The target is the TfoX N-terminal domain-containing protein from Mobilicoccus.

Target sequence: MDTHDLFDRMASELAASGVVEETVDGARTLQVDGIPFARLAEGGAQVLLPEGSPARDEALALPSVTGTSGDWVALTDRDVSAWPTLLEQALAGVRR

Starting binder: SDREARRRTFRMRLGPPLDTAYRQLRFTYDIAEDYLAERAAAGEADDDDEDYRYYREIAVEYAREMERVRREMAA

Backbone model:
């Protein structure tokens, strides 16, 4: 699956929740209420799951997750099984 | 399988409503089916390929889970 196609499908799925896409610093980025929570990356995506959040600890145990950069958790397009759940958790975290 | 059970447990522990759980399963299922269809059209259906095997297993697992969730929603 093309990573851009995967990201397009996620953006489309989340549009009903008020999610919009903007390019931020050259990266395709999903935002809700102007707050970024996901962005396209090489070979996958990154989702905002801050330290201490329950979803972050669960995510780090999954094969879909390849690493972290601060609060951002990297998802591989080679294992898409947790993508919809994790992106929705990141979305929910921003709205809290 | 053990991997299958862990994926189901992960989804249940996060506790989405059944309609949200169904949509999340459907999203991944549709990706798997599209991948398998594309590989088959290219003559590249090959269970020795790790990615092909992964998506084939996802398609079977997620179809079963979607039916289970649909039944629970109807009850």
């Amino acid at each position: 699956m093309d990573t851009h196609d995967l990201f397009d499908r996620m953006a489309s799925e989340l549009a009903a929740s008020g999610v919009v896409e903007e390019t931020v610093d050259g990266a395709r980025t999903l935002q809700v209420d102007g707050i970024p929570f996901a962005r396209l990356a090489e070979g996958g995506a990154q989702v905002l799951l801050p330290e201490g959040s329950p979803a972050r600890d669960e995510a780090l145990a999954l094969p879909s997750v390849t690493g972290t950069s601060g609060d951002w958790v990297a998802l591989t397009d080679r294992d898409v099984s947790a993508w919809p759940t994790l992106l929705e958790q990141a979305l929910a975290g921003v709205r809290r | 399988s053990d991997r299958e059970a862990r994926r189901r447990t992960f989804r249940m522990r996060l506790g989405p409503p059944l309609d949200t759980a169904y949509r999340q399963l459907r999203f991944t299922y549709d990706i798997a089916e599209d991948y398998l269809a594309e590989r088959a059209a290219a003559g590249e259906a090959d269970d020795d390929d790790e990615d092909y095997r992964y998506y084939r297993e996802i398609a079977v697992e997620y179809a079963r889970e979607m039916e289970r969730v649909r039944r629970e929603m109807a009850a």

All structures and outcomes here are computed, not measured, and come from evaluating the interface in predicted complexes.

## Trial 1: T28V/D34E

Both swaps sit on the binder's second helix, where T28 rests against target S81 and D34 forms a salt bridge with target R9. Predicted affinity rises, and both are carried forward.

V28 now touches target P84 as well as S81, E34 keeps the bridge, and binder I31 reaches target V80. Trading a hydroxyl for a methyl plausibly suits the nonpolar proline ring, but neither swap can take the credit alone.

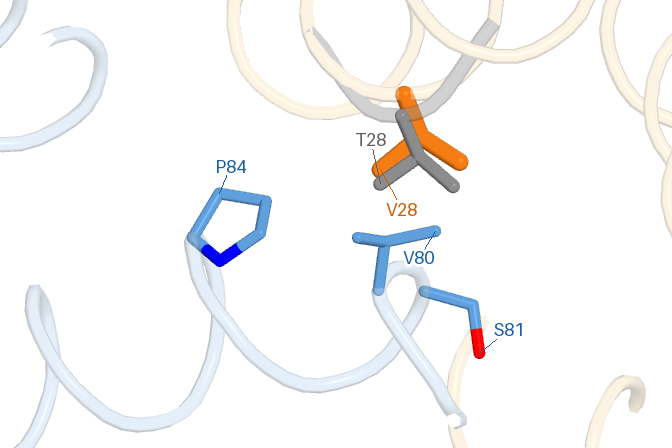
T28V near target V80, S81 and P84, with the old side chain gray, the new one orange and target residues blue. Only one of the repeated predictions is pictured each time, with dashes for its possible hydrogen bonds; a bond that most other predictions lack is treated as absent in the text.

## Trial 2: Q24L

On the same helix, Q24 lies against target P84 and E88. With leucine here, predicted binding is weaker, so glutamine stays.

L24 adds target L14 and L87, but the binder shifts, and its F27, V28 and I31 lose target P84, S81 and V80, respectively. The new hydrophobic contacts seem to come at the neighbors' expense.

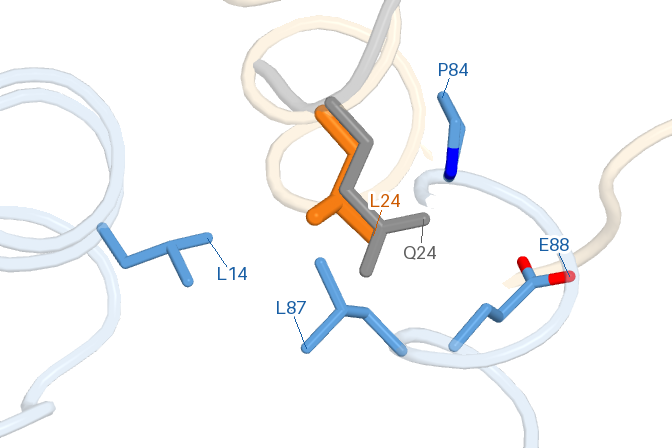
Q24L with target L14, P84, L87 and E88, the old binder overlaid on the new pose.

## Trial 3: R13Q/Q24Y

R13, on the first helix, hydrogen-bonds to target T85 and the S81 backbone, while Q24 touches target P84 and E88. The pair ranks lower than the best design so far and is dropped.

Q13 keeps only the backbone bond. Y24 adds packing on target T85 and hydrogen-bonds to E88, but binder F27 loses target E13. Either swap could be responsible.

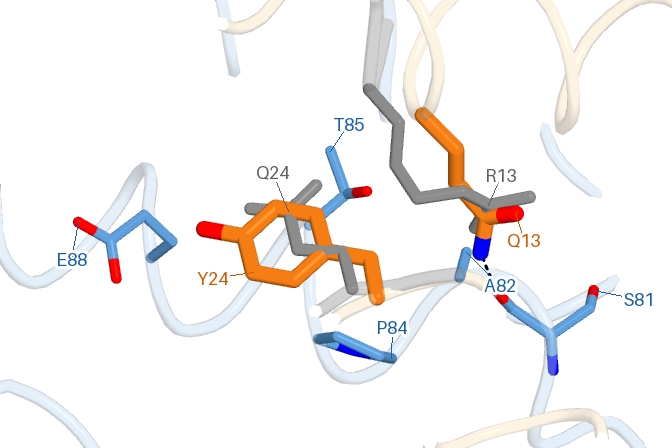
R13Q/Q24Y with target S81, A82, P84, T85 and E88.

## Trial 4: Q24I

Isoleucine replaces the glutamine beside target P84 and E88. Predicted affinity decreases, and Q24 remains.

I24 touches the same residues, while binder D51 loses its salt bridge with target R78. Taken together, the swaps at 24 suggest that a slim, flexible, polar side chain fits best beside the charged E88.

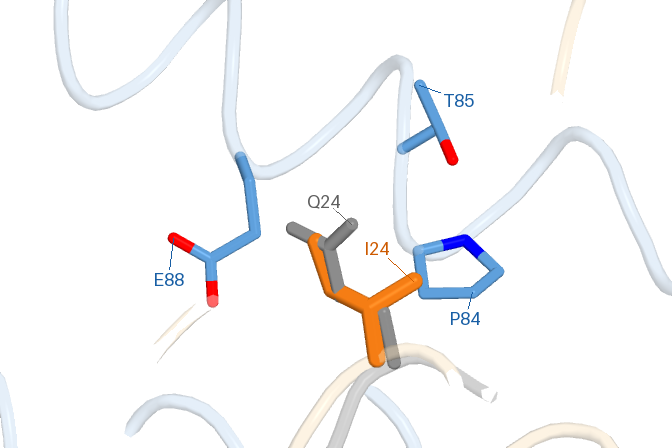
Q24I with target P84, T85 and E88.

## Trial 5: F27I

F27, on the second helix, nestles among target L6, R9, M10, E13 and P84. Isoleucine is expected to hurt and is not kept.

I27 reaches only M10 and P84, probably because it cannot span the patch as a ring does. Binder E34 also ends up near the like-charged target D5.

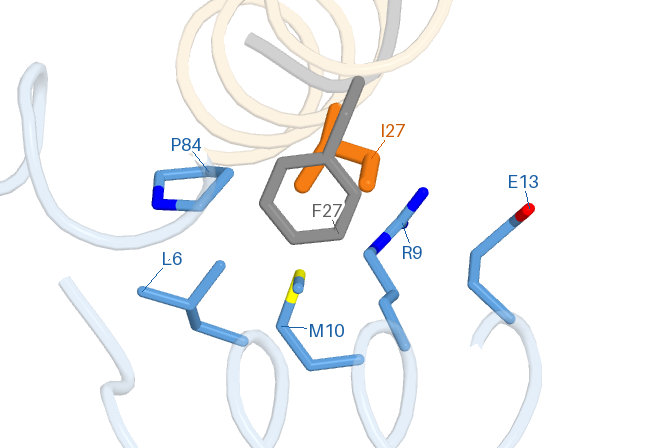
F27I with target L6, R9, M10, E13 and P84.

## Trial 6: F27Y

This swap adds a hydroxyl to the ring lying between target L6, M10 and P84. Predicted affinity falls sharply, and F27 stays.

No reliable binding arrangement emerges, leaving no new contacts to inspect. The site may lack room or a partner for the hydroxyl.

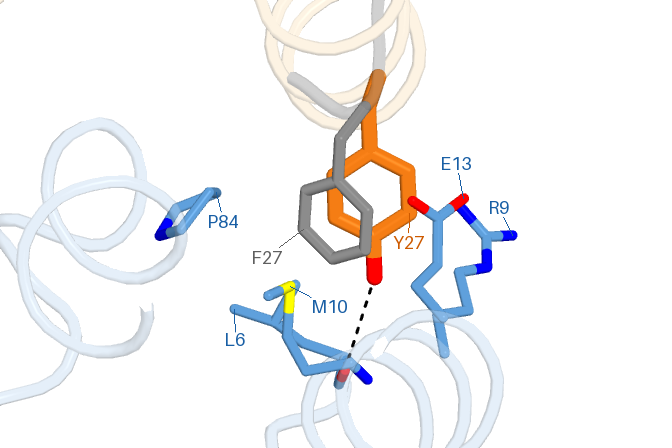
F27Y with target L6, R9, M10, E13 and P84.

## Trial 7: F27Q

Glutamine takes over from the same ring, whose neighbors include the charged target R9 and E13. The design ranks much lower and is discarded.

The binder cannot be placed with confidence. An amide is presumably a poor cover for target L6 and M10.

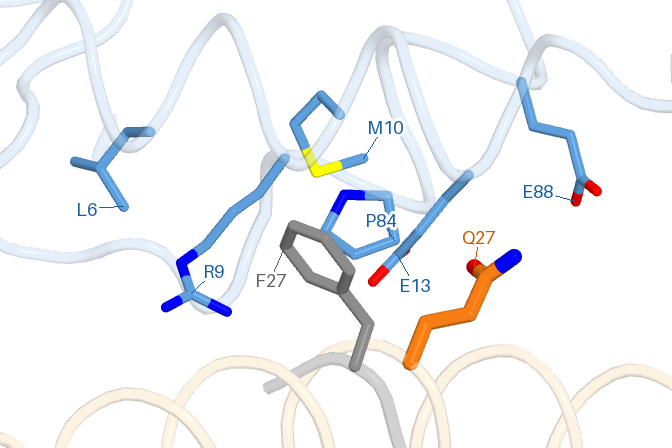
F27Q with target L6, R9, M10, E13, P84 and E88.

## Trial 8: V28A/Y62L

V28 contacts target S81 and P84, and Y62, on the third helix, grazes S81. Predicted binding is much weaker, so neither swap survives.

The binder's position becomes uncertain. Shrinking both side chains may leave a gap around target S81, though their effects cannot be separated.

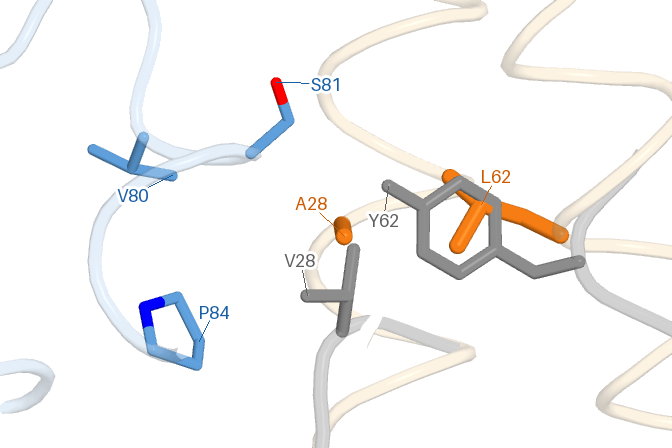
V28A/Y62L with target V80, S81 and P84.

## Trial 9: V28H

Histidine replaces the valine resting on target S81 and P84. Predicted affinity decreases steeply, and valine is retained.

Again the model finds no dependable complex. A bulkier, polar ring may not fit where the helix runs close to the target.

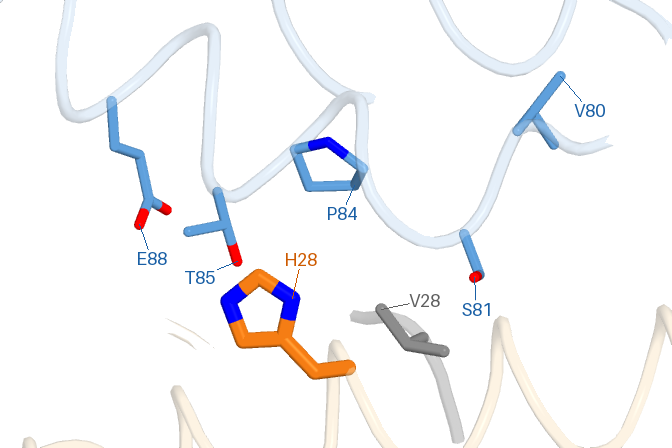
V28H with target V80, S81, P84, T85 and E88.

## Trial 10: F27D

Aspartate replaces the ring packed against target L6, R9, M10, E13 and P84. This is expected to hurt badly, so F27 remains.

No convincing pose forms. Although target R9 offers an opposite charge, E13 could repel the carboxylate, and the hydrophobic residues would lose their cover.

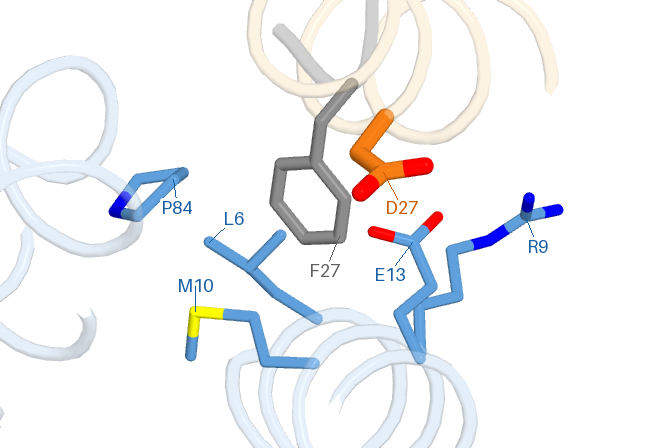
F27D with target L6, R9, M10, E13 and P84.

## Trial 11: Y54F

On the third helix, Y54 both leans on target D79 and hydrogen-bonds to it. Without its hydroxyl, predicted affinity falls, so tyrosine stays.

F54 touches target R78 and V80 instead. The lost hydrogen bond is the likely cost: a hydroxyl that seems unwelcome at 27 has a partner here.

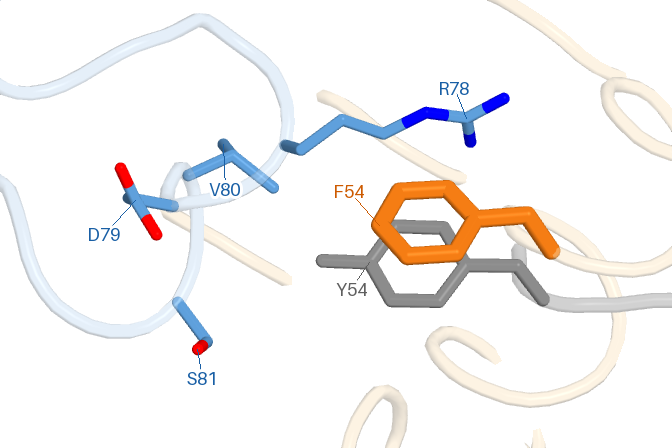
Y54F with target R78, D79, V80 and S81.

## Trial 12: T9Q

T9, on the first helix, only brushes target L62, S81, A82 and T85. Predicted affinity increases, and Q9 joins the best design so far.

Q9 makes no consistent target contact, although binder L14 now touches target E58. The contacts do not readily explain the gain.

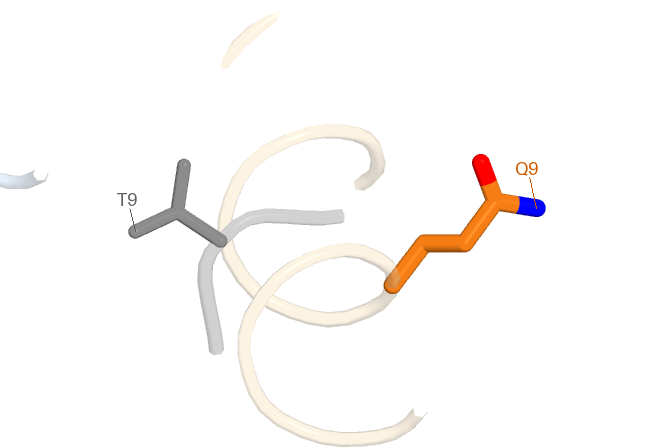
T9Q, the old binder overlaid on the new pose, with no target residue near enough to draw.

## Trial 13: P16F

P16 sits in the loop after the first helix and has no lasting contact with the target. Predicted binding is stronger with phenylalanine, which is carried forward.

F16 lies on target T85 and E88, and binder R3 reaches target P63, though Q24 loses a hydrogen bond to target E88. The ring probably helps by covering more surface, and removing proline may also let the loop adjust.

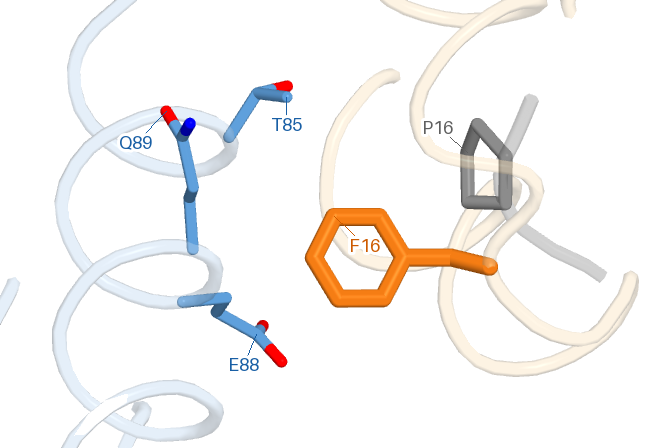
P16F with target T85, E88 and Q89.

## Trial 14: R13L

In the best design so far, R13 forms a salt bridge with target E58. The leucine version ranks higher and is kept.

L13 only skims target T85, but the pose shifts. Binder A5 meets target P63, R8 meets target A61, and R6 hydrogen-bonds to target S81, while R3 and F10 give up contacts. The benefit probably comes from reseating the first helix.

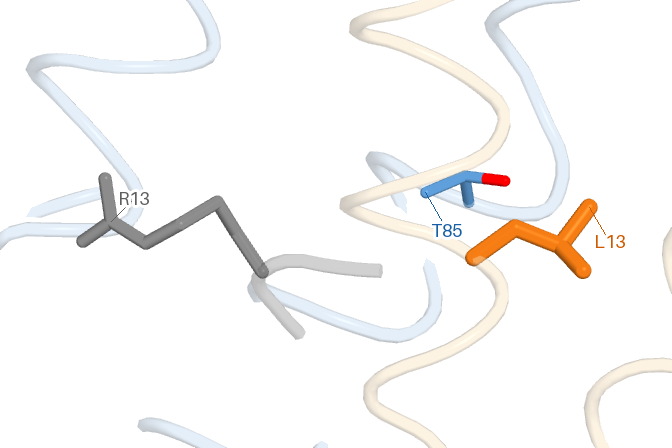
R13L with target T85, the old binder overlaid on the new pose.

## Trial 15: A5K

A5, early in the first helix, sits against target P63. With lysine, predicted affinity falls, so alanine stays.

K5 still touches P63 but gains no charged partner, and binder I31 loses target R9. Binder Q9 and M12 gain contacts, so the cause is unclear; a long, charged side chain may simply suit proline less well.

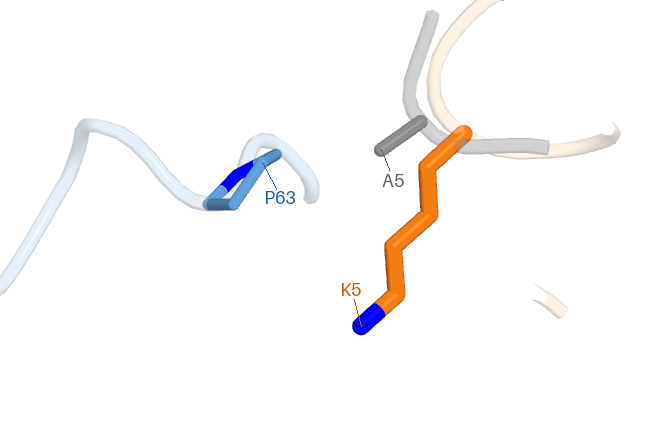
A5K with target P63.

## Trial 16: F16Y

The loop residue F16 now rests on target E88 and Q89. Tyrosine makes predicted binding much weaker and is rejected.

Y16 makes only glancing contact with target T85 and Q89. Binder R6 and Q9 lose hydrogen bonds to target S81, although R23 gains a salt bridge with target E88. The hydroxyl seems to unseat the ring and disturb the first helix.

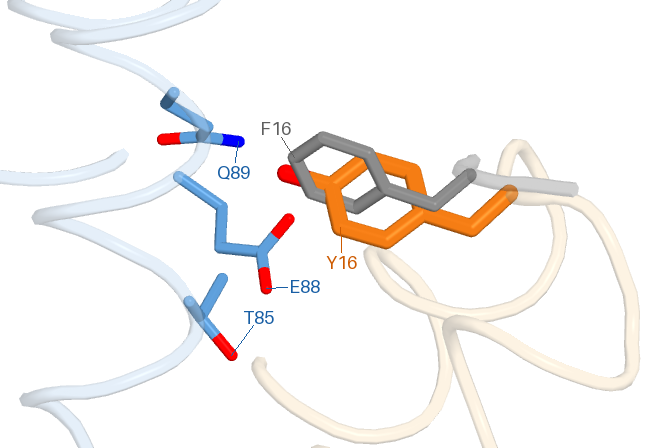
F16Y with target T85, E88 and Q89.

## What the predictions favor

The best design overall carries T9Q/R13L/P16F/T28V/D34E. It ranks far higher than the start, with a confidently predicted interface.

Final binder: SDREARRRQFRMLLGFPLDTAYRQLRFVYDIAEEYLAERAAAGEADDDDEDYRYYREIAVEYAREMERVRREMAA

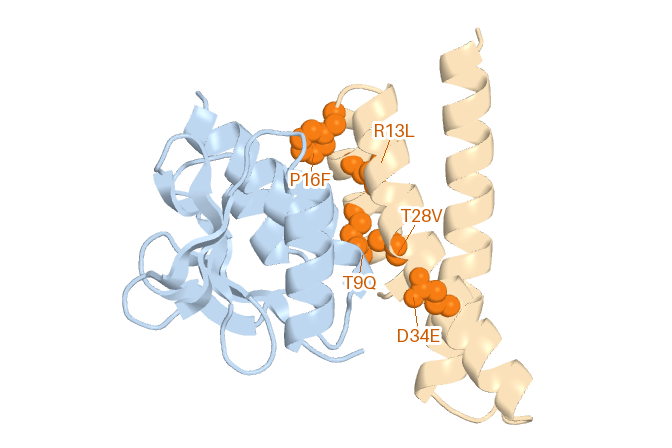
The final complex, with the target pale blue, the binder pale orange and the changed side chains as orange spheres.

The predictions favor phenylalanine at binder position 27, spanning the target patch around L6, M10 and P84, and at 16, against target E88 and Q89. Compact, nonpolar residues suit the close approaches: valine at 28 by target S81 and P84, and alanine at 5 by target P63.

Polar groups are favored where they have partners. In the final model, binder Q24 hydrogen-bonds to target T85, Y54 to target D79, and R6 and Q9 to target S81, while E34 pairs with target R9. Position 13 does better with leucine than arginine, despite the lost salt bridge.

The predictions argue against tyrosine at 16 or 27, smaller or polar residues at 27, histidine at 28, leucine or isoleucine at 24, lysine at 5, and removing the hydroxyl at 54.